# Changing a helical minibinder against Blastocystis ribosomal protein S19

Target sequence: MKNNYYDLILYQNILQNKKNLKTFKRNTIILPEFVDKIIYIYNGMQFRKIKITNQMIGTKIGQYCPTRKICKHKKN

Starting binder sequence: SEEEEILKNVFGVHSERFLRYYRREIKKGRASLRRLRATFEMFENMLRENAEIARNSPEIIRNYRKFRREYKKLVKELKEVLAKRKHQ

Backbone model:
Amino acid sequence: MKNNYYDLILYQNILQNKKNLKTFKRNTIILPEFVDKIIYIYNGMQFRKIKITNQMIGTKIGQYCPTRKICKHKKN
Amino acid sequence: SEEEEILKNVFGVHSERFLRYYRREIKKGRASLRRLRATFEMFENMLRENAEIARNSPEIIRNYRKFRREYKKLVKELKEVLAKRKHQ
């Protein structure tokens, strides 16, 4: 119940060329096979649509879907 | 089992595409050593988390060893390319 590192189902779906790719696992590393795929990533509130590019390979998919807003807390 | 079939694909089709991609990116001068290593570590973590399944499948172990060997060649190649740029 605690394996949040890699989404094996996502990898399998990509191999099978399925279209509606979703993941909850932010620690998933982007592979070359992901390029030109559209993947929906859950940020804790909603899914965000992300198109994978070559520059993203080797990074965690969660980097492109932040869980929190930064630049907040202005009290002036 | 389903996990065994997934691992066979990971250390088959996925790993082969990973190698082909990085060979091409190295030739184009666009490869990142940090990203290459991070991606390979993901493959190693998958094998490690599924060690019991992998031990019962000589095919997975054999393919992993081949993949690791090719990965090490890529790392050496990329380091040489990066060293040339730094001495410019």
């Amino acid at each position: 119940m605690k394996n949040n590192y890699y989404d094996l189902i996502l990898y399998q779906n990509i191999l099978q060329n399925k279209k509606n790719l979703k993941t909850f696992k932010r620690n998933t590393i982007i592979l070359p096979e992901f390029v030109d795929k559209i993947i929906y990533i859950y940020n804790g509130m909603q899914f965000r649509k992300i198109k994978i590019t070559n520059q993203m390979i080797g990074t965690k998919i969660g980097q492109y879907c932040p869980t929190r807003k930064i630049c907040k807390h202005k009290k002036n | 089992s389903e996990e065994e079939e997934i691992l066979k694909n990971v250390f088959g089709v996925h790993s082969e595409r990973f190698l082909r991609y990085y060979r091409r990116e190295i030739k184009k001068g666009r490869a990142s050593l940090r990203r290459l290593r991070a991606t390979f570590e993901m493959f190693e973590n998958m094998l490690r988390e599924n060690a019991e399944i992998a031990r019962n499948s000589p095919e997975i172990i054999r393919n992993y060893r081949k993949f690791r060997r090719e990965y090490k060649k890529l790392v050496k190649e990329l380091k040489e390319v990066l060293a040339k740029r730094k001495h410019q």

The target is ribosomal protein S19 from Blastocystis, or possibly one domain of it, and the binder has 88 residues. The site includes the target's Tyr6 and a helix carrying Leu8, Tyr11, Gln12 and Leu15, the stretch from Ile29 to Glu33, and the stretch from Asn54 to Thr59. The binder meets it with its first two helices.

All structures and binding effects here are predictions, not measurements, and may be mistaken. Each mutant is made from the best design so far and compared with it.

## 1. H14N/Y21M/F43M

In the binder's first helix, His14 lies against target Tyr11, Leu15 and Leu31 and hydrogen-bonds to Glu33, while Tyr21 covers target Pro32 and Ile57. Binder Phe43, in the second helix, meets target Leu31.

The mutant is predicted to bind worse and is dropped. The model cannot place it reliably. Losing three rings probably costs broad, rigid contact surface, though their separate contributions are unknown.

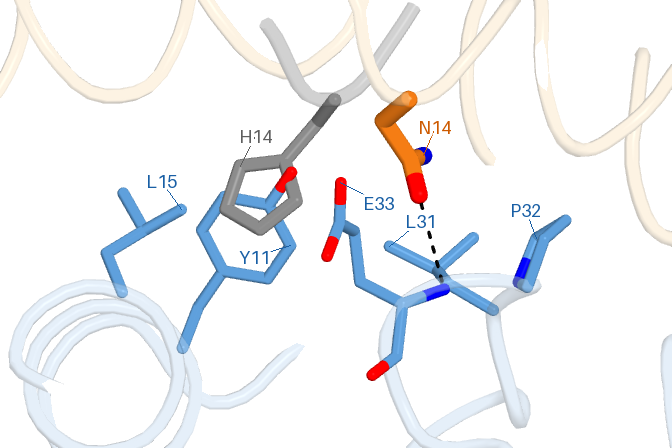
H14N near target Tyr11, Leu15, Leu31 and Glu33, with the old side chain gray, the new one orange and target residues blue. Dashes in these pictures mark polar contacts in a single prediction; the text goes by what most predictions agree on, which may be fewer bonds.

## 2. T39R/M42Y

Both positions are in the binder's second helix. Thr39 touches target Ile29, and Met42 lies among target Tyr6, Tyr11 and Ile29.

The modelled interface deteriorates, so the starting design stays. No dependable arrangement emerges. A charge beside nonpolar Ile29 could be responsible, as could a stiff ring replacing flexible methionine.

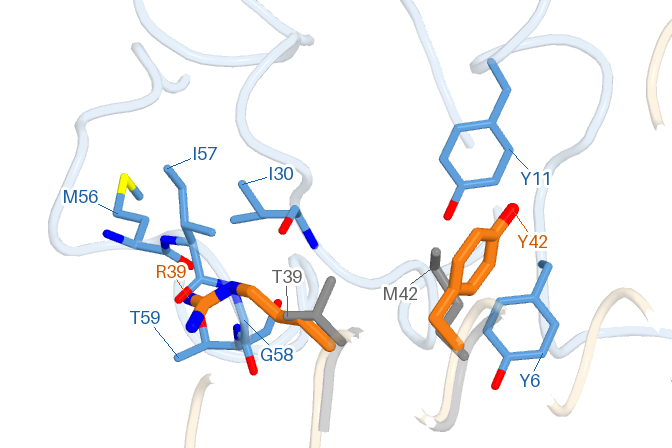
T39R/M42Y laid onto the earlier design's pose, with target Tyr6, Tyr11, Ile30 and Met56 to Thr59.

## 3. R17K/R35A/E49G

Binder Arg17 forms a salt bridge with target Glu33. Binder Arg35 hydrogen-bonds to the backbone of target Gln55 and rests against Gly58 and Thr59, while binder Glu49 grazes target Tyr5 and Tyr6.

This combination is expected to be a weaker binder and is set aside. Its position on the target is uncertain. Lysine keeps the charge, but alanine has no side-chain hydrogen-bond donor and glycine tends to loosen helices, so several causes are possible.

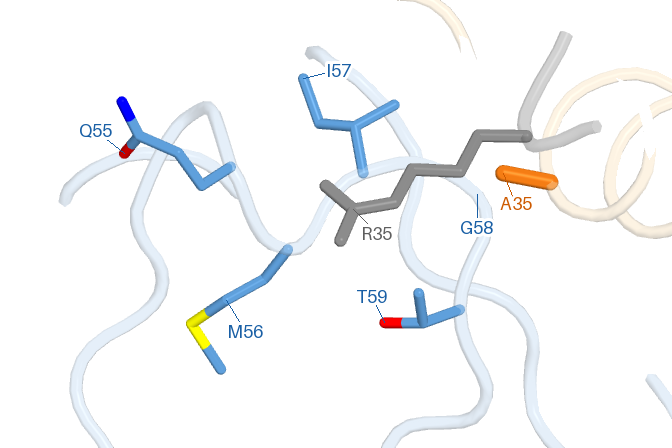
R35A beside target Gln55 to Thr59.

## 4. F18M/R35H

Binder Phe18, in the first helix, only brushes target Pro32. Binder Arg35 holds the backbone of target Gln55.

Predicted binding is about the same, and the changes are not kept. Met18 now contacts target Leu31 and Pro32, and His35 hydrogen-bonds to the backbone of target Ile57 while touching Ile57 and Gly58. Binder Thr39 loses target Ile29. The gains and losses may simply cancel.

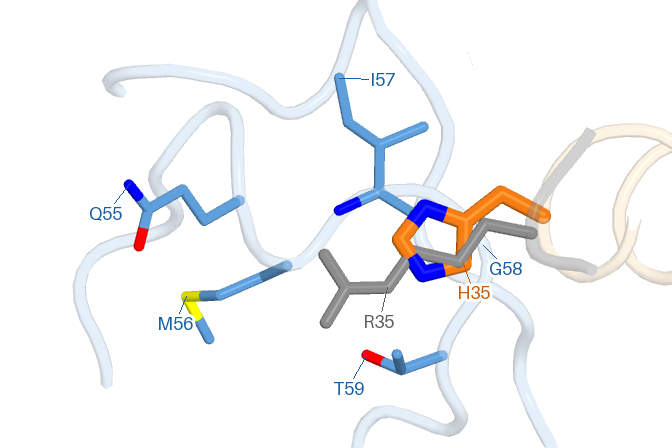
R35H beside target Gln55 to Thr59.

## 5. R35Q

Binder Arg35, with its hydrogen bond to the target Gln55 backbone, is replaced alone by a shorter, neutral side chain.

By the model, the mutant is about as likely to bind, and the starting design remains the best design so far. The binding geometry is unresolved. Glutamine can still donate hydrogen bonds, which may explain why the positive charge seems dispensable here.

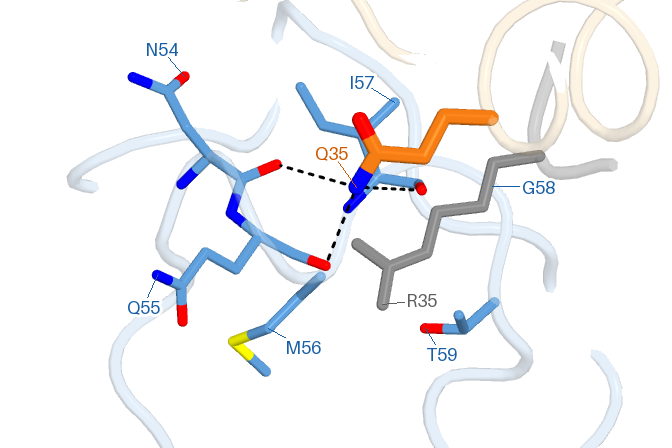
R35Q with target Asn54 to Thr59.

## 6. I6V/N9M

Early in the binder's first helix, Ile6 contacts target Leu8 and Gln12, and Asn9 contacts target Leu15.

The pair is predicted to destabilize the complex and is discarded. New contacts cannot be read with confidence. Valine may be too short to reach the target helix, but the change to methionine could also matter.

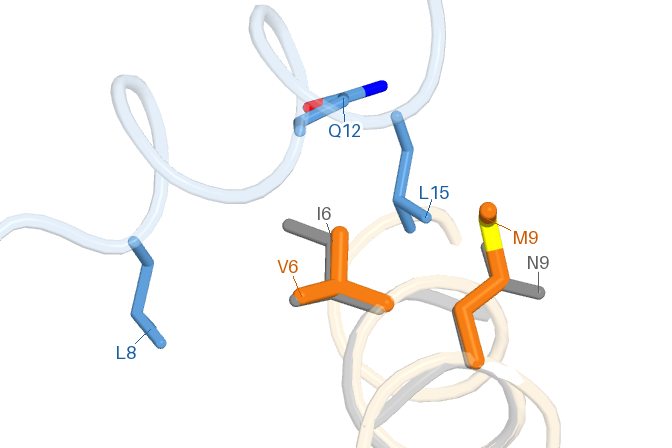
I6V/N9M laid onto the earlier design's pose, with target Leu8, Gln12 and Leu15.

## 7. Y22W/T39Y

Binder Tyr22, in the first helix, has marginal contact with target Ile57. Binder Thr39 sits against target Ile29.

The model predicts worse binding, and neither change is kept. It finds no convincing placement. Both side chains grow, so crowding near target Ile29 and Ile57 is a plausible cause.

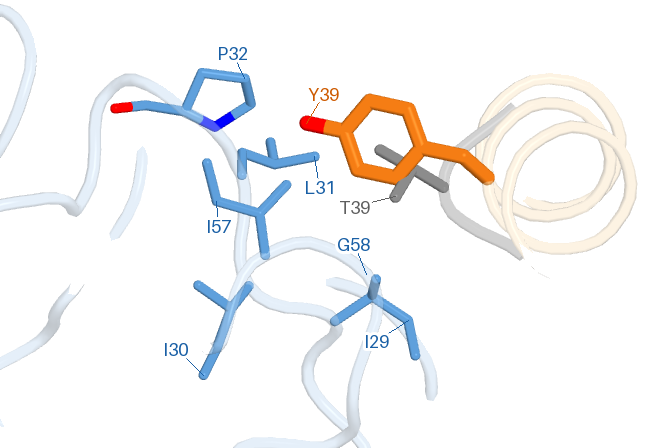
T39Y with target Ile29 to Pro32, Ile57 and Gly58.

## 8. E49P

Glu49, at the end of the binder's second helix, makes only glancing contact with target Tyr5 and Tyr6.

The mutant is less likely to bind, by the model, and is dropped. Its pose is uncertain. Proline lacks the backbone NH that a helix uses for hydrogen bonding, so distortion of the helix end seems likelier than the loss of a minor contact.

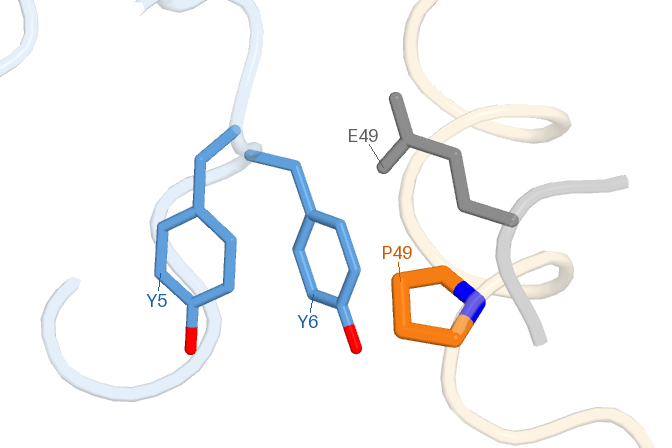
E49P near target Tyr5 and Tyr6.

## 9. F43T

Binder Phe43 sets its ring against target Leu31.

Threonine here is expected to give a weaker binder, so phenylalanine stays. The complex is not modelled reliably. A small, polar side chain probably leaves a gap, either next to the target's leucine or between the binder's own helices.

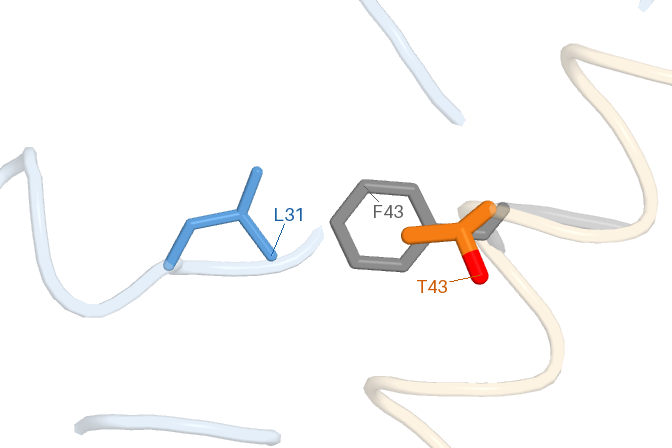
F43T beside target Leu31.

## 10. T39I

Binder Thr39 touches target Ile29. Isoleucine shares its branched shape but is slightly larger and has no hydroxyl.

The modelled interface improves, and this mutant becomes the best design so far. Ile39 contacts target Gly58. Along the same helix, Met42 gains target Tyr5, and Glu49 reaches target Asn4 and hydrogen-bonds to Tyr6. Meanwhile, binder Arg35 loses target Thr59 and binder Phe43 loses target Leu31.

A compact nonpolar side chain seems to suit this spot, and the scattered changes suggest that the helix settles a little differently.

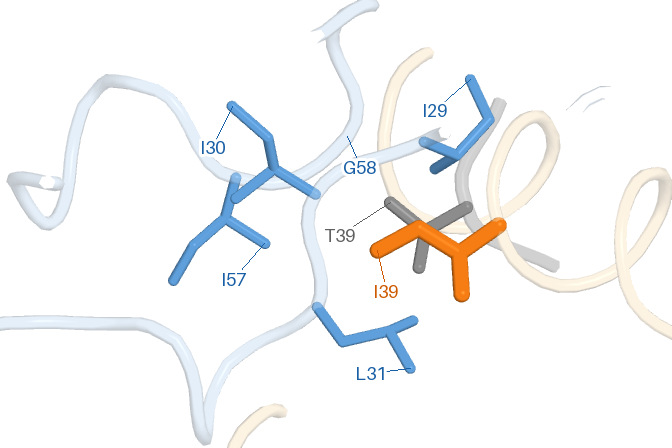
T39I with target Ile29 to Leu31, Ile57 and Gly58.

## 11. N50F

In the T39I design, Asn50 sits in the loop after the binder's second helix and hydrogen-bonds to target Tyr6.

Phenylalanine is predicted to destabilize the complex and is not adopted. No trustworthy pose results. The ring cannot make asparagine's hydrogen bond, and it may also fit the loop poorly.

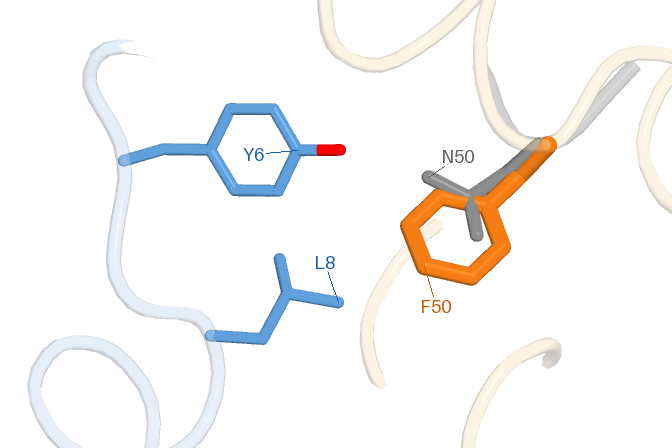
N50F near target Tyr6 and Leu8.

## 12. R35D

Binder Arg35 hydrogen-bonds to the backbone of target Gln55 and touches Gly58.

The mutant is predicted to bind far worse, leaving T39I as the best design so far. Its placement is unresolved. Glutamine was tolerated in the starting design, so losing the positive charge is unlikely to be the whole explanation. Aspartate cannot donate a side-chain hydrogen bond and probably faces backbone carbonyl oxygens with a negative charge.

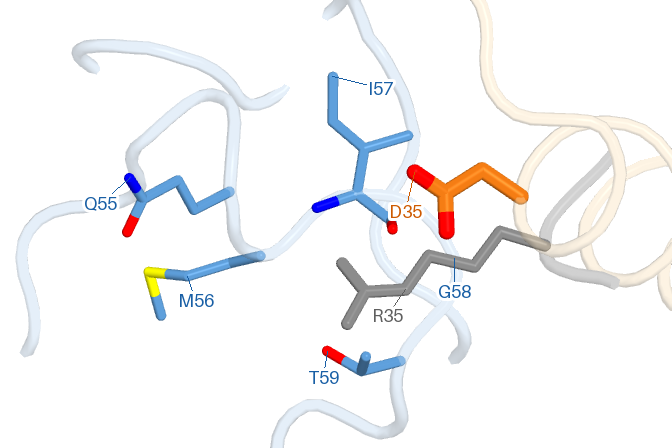
R35D beside target Gln55 to Thr59.

## 13. R17A/E25M/M42N

In this background, binder Arg17 only skims target Leu15 and Glu33, and binder Glu25 skims target Asn54. Binder Met42 nestles among target Tyr5, Tyr6, Tyr11, Ile29 and Leu31.

The model makes this mutant less likely to bind, and it is discarded. It gives no clear binding geometry. Short, polar asparagine in methionine's hydrophobic pocket is the leading suspect, although that change is not tested alone.

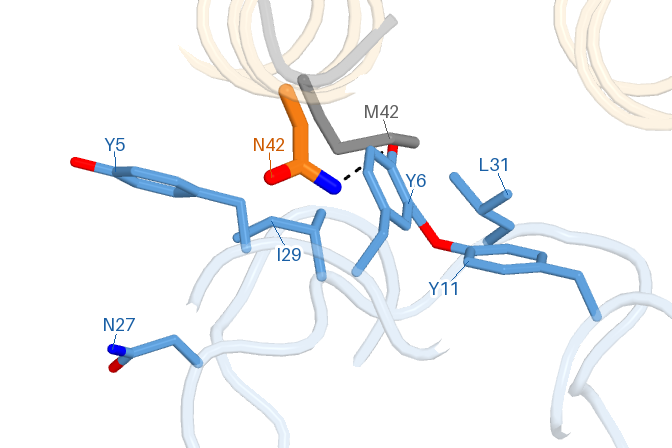
M42N among target Tyr5, Tyr6, Tyr11, Asn27, Ile29 and Leu31.

## 14. E41R/F67L

Glu41 is in the binder's second helix and Phe67 in its fourth. Neither touches the target consistently.

The pair is predicted to stabilize the complex greatly, and both changes join T39I in the best design so far. Arg41 and Leu67 make no lasting target contact either. Elsewhere, binder Val10 gains target Tyr11, binder Arg35 adds a hydrogen bond to the target Ile57 backbone, and binder Glu49 loses target Asn4.

These contacts do not readily explain so large a gain. An indirect effect on the binder's helices is possible, and neither change can be credited alone.

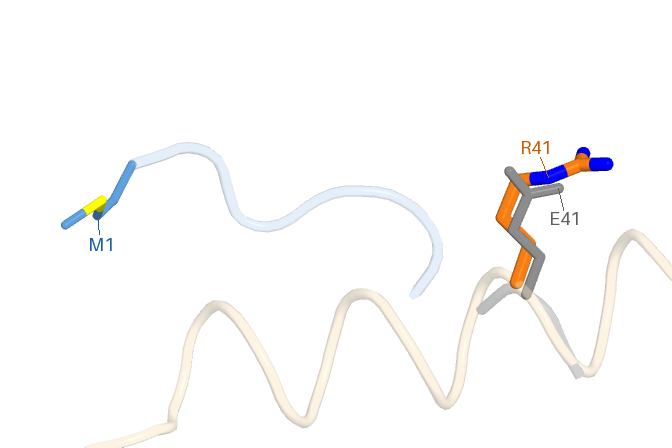
E41R, shown with target Met1.

## 15. V10A/M46F

Binder Val10 contacts target Tyr11 from the first helix. From the second, binder Met46 contacts target Tyr6, Leu8 and Tyr11.

The modelled interface deteriorates sharply, and both changes are dropped. Ala10 makes no consistent contact, and Phe46 keeps target Tyr6 and Leu8 but loses Tyr11. Binder Asn9 also loses a hydrogen bond to target Gln12, and binder Glu49 no longer rests against target Tyr6. Uncovering target Tyr11 from both helices at once is a likely cause.

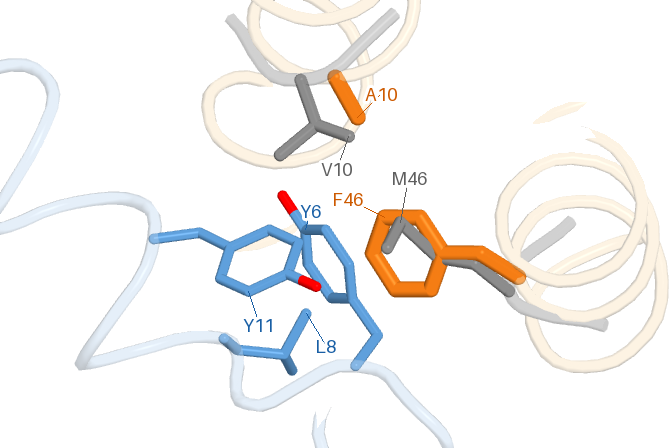
V10A/M46F with target Tyr6, Leu8 and Tyr11.

## 16. R35I/M42Y

Binder Arg35 hydrogen-bonds to the backbone at target Gln55 and Ile57. Binder Met42 fills the pocket lined by target Tyr5, Tyr6, Tyr11, Ile29 and Leu31.

This is expected to be a much weaker binder and is not kept. The model cannot settle on its position. Isoleucine cannot replace arginine's hydrogen bonds, and tyrosine may be too bulky for the pocket. Either or both could account for the drop.

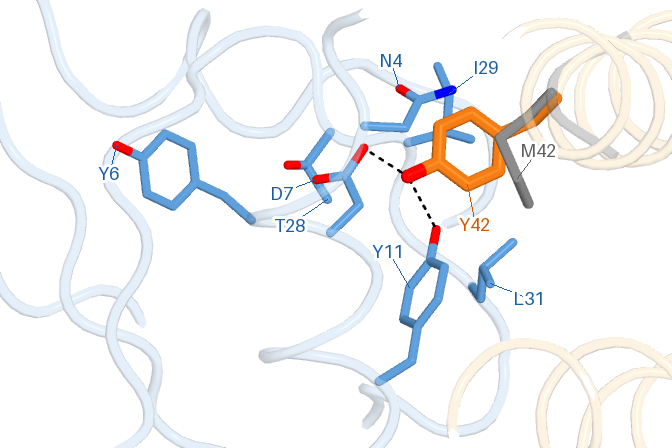
M42Y with target Asn4, Tyr6, Asp7, Tyr11, Thr28, Ile29 and Leu31.

## 17. I6L/N9R/E49S

Binder Ile6 contacts target Leu8 and Gln12. Binder Asn9 hydrogen-bonds to target Gln12 and touches Leu15, while binder Glu49 both touches and hydrogen-bonds to target Tyr6.

The mutant is predicted to bind better, and all three changes carry forward. Leu6 keeps target Gln12, Arg9 only grazes target Gln12, Leu15 and Gln16, and Ser49 touches target Tyr6 without the hydrogen bond. Binder Val10 gains target Leu8 and Gln12, and binder Tyr21 gains a hydrogen bond to target Asn54.

The changed residues themselves lose contacts, so the benefit may come from a better seating of the first helix.

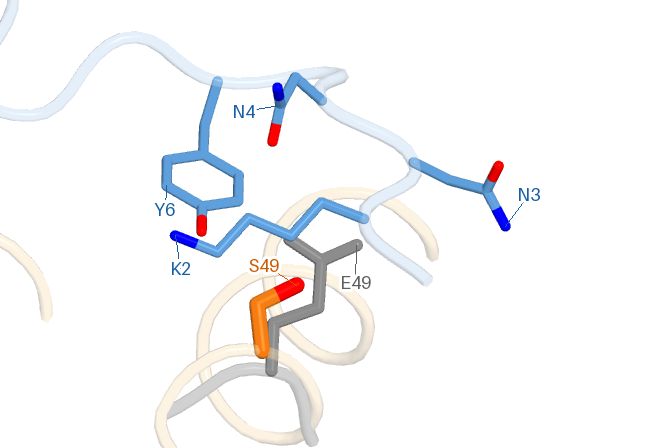
E49S near target Lys2, Asn3, Asn4 and Tyr6.

## 18. I39Q/M42H

Binder Ile39 lies against target Gly58, and binder Met42 occupies the pocket between the target's tyrosines, Ile29 and Leu31.

By the model, the mutant is far less likely to bind, and it is set aside. No reliable complex emerges. Both changes put polar groups on the binder's nonpolar face, where burying them without hydrogen-bond partners would probably be costly.

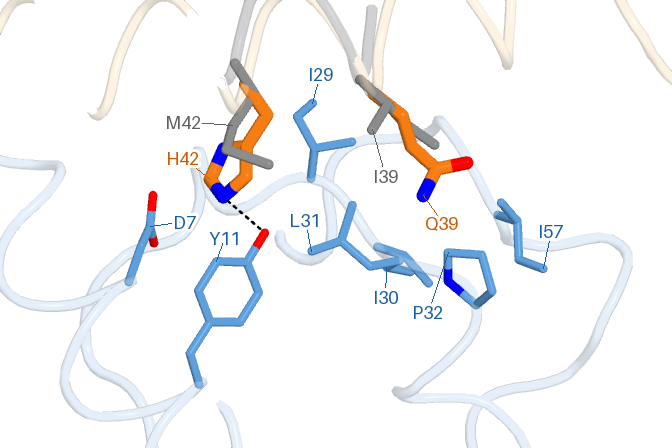
I39Q/M42H with target Asp7, Tyr11, Ile29 to Pro32 and Ile57.

## 19. Y21S

Binder Tyr21 spans target Pro32 and Ile57 and hydrogen-bonds to Asn54.

Serine is predicted to destabilize the complex severely, so tyrosine stays. Ser21 retains only target Pro32. Binder Arg35 loses its hydrogen bond to the target Ile57 backbone, binder Asn45 loses one to the target Tyr5 backbone, and binder Ser49 leaves target Tyr6. Serine has a hydroxyl but lacks the ring's reach and surface, and the distant losses suggest that tyrosine helps position the whole binder.

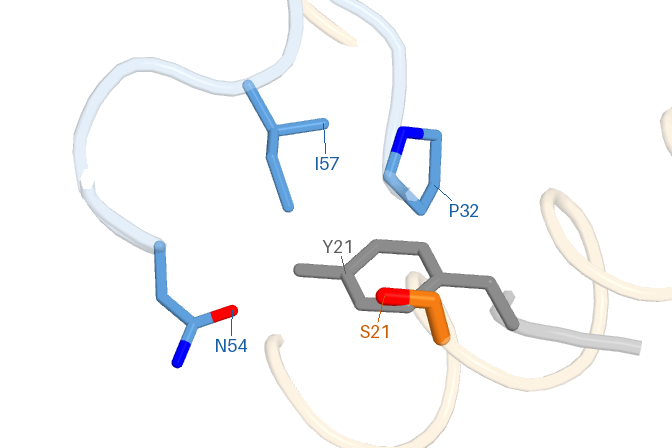
Y21S with target Pro32, Asn54 and Ile57.

## What this target wants from a binder

The best design overall is mutant 17, which carries I6L/N9R/T39I/E41R/E49S/F67L. It is predicted to bind far better than the starting design, and its interface is modelled with confidence.

Final binder sequence: SEEEELLKRVFGVHSERFLRYYRREIKKGRASLRRLRAIFRMFENMLRSNAEIARNSPEIIRNYRKLRREYKKLVKELKEVLAKRKHQ

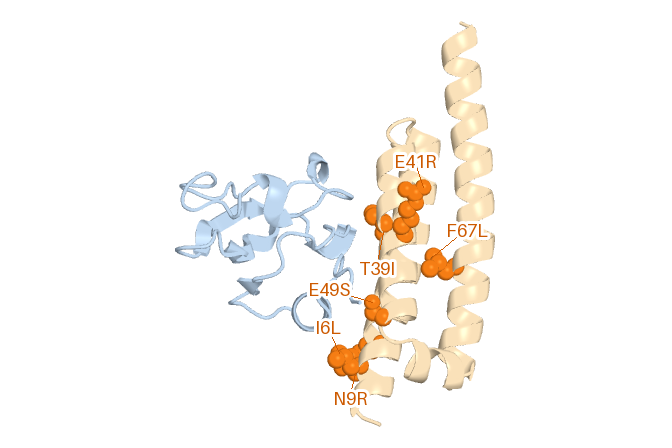
The whole final complex, with the target pale blue, the binder pale orange and side chains that differ from the start as orange spheres.

The predictions favor a nonpolar center on the binder: Val10, Met42 and Met46 around target Tyr11 and its hydrophobic neighbors, with compact Ile39 against target Gly58. Every mutant that replaces Met42 is predicted to bind worse, though each carries other changes too. Binder Phe43 is favored over threonine, even though it is not among the final contacts.

Around this center, the predictions favor side chains that combine surface contact with hydrogen bonding. The clearest case is binder Tyr21, reaching target Pro32, Ile57 and Asn54. Binder position 35 appears to want a hydrogen-bond donor for the target backbone at Gln55 or Ile57: arginine serves, while glutamine, and histidine alongside F18M, are tolerated in the starting design. Binder Asn50 supplies a hydrogen bond to target Tyr6, and binder Asn45 one to the target Tyr5 backbone. Binder His14 and Arg17 engage target Glu33, but neither is tested alone.

The predictions argue against aspartate at binder position 35, proline at 49, phenylalanine at 50 and small polar residues at 21 or 43. Less directly, they disfavor polar or bulky replacements at 39 and 42. They also favor looking beyond the contact surface, since the large predicted gain from E41R/F67L comes from positions that make no lasting contact with the target.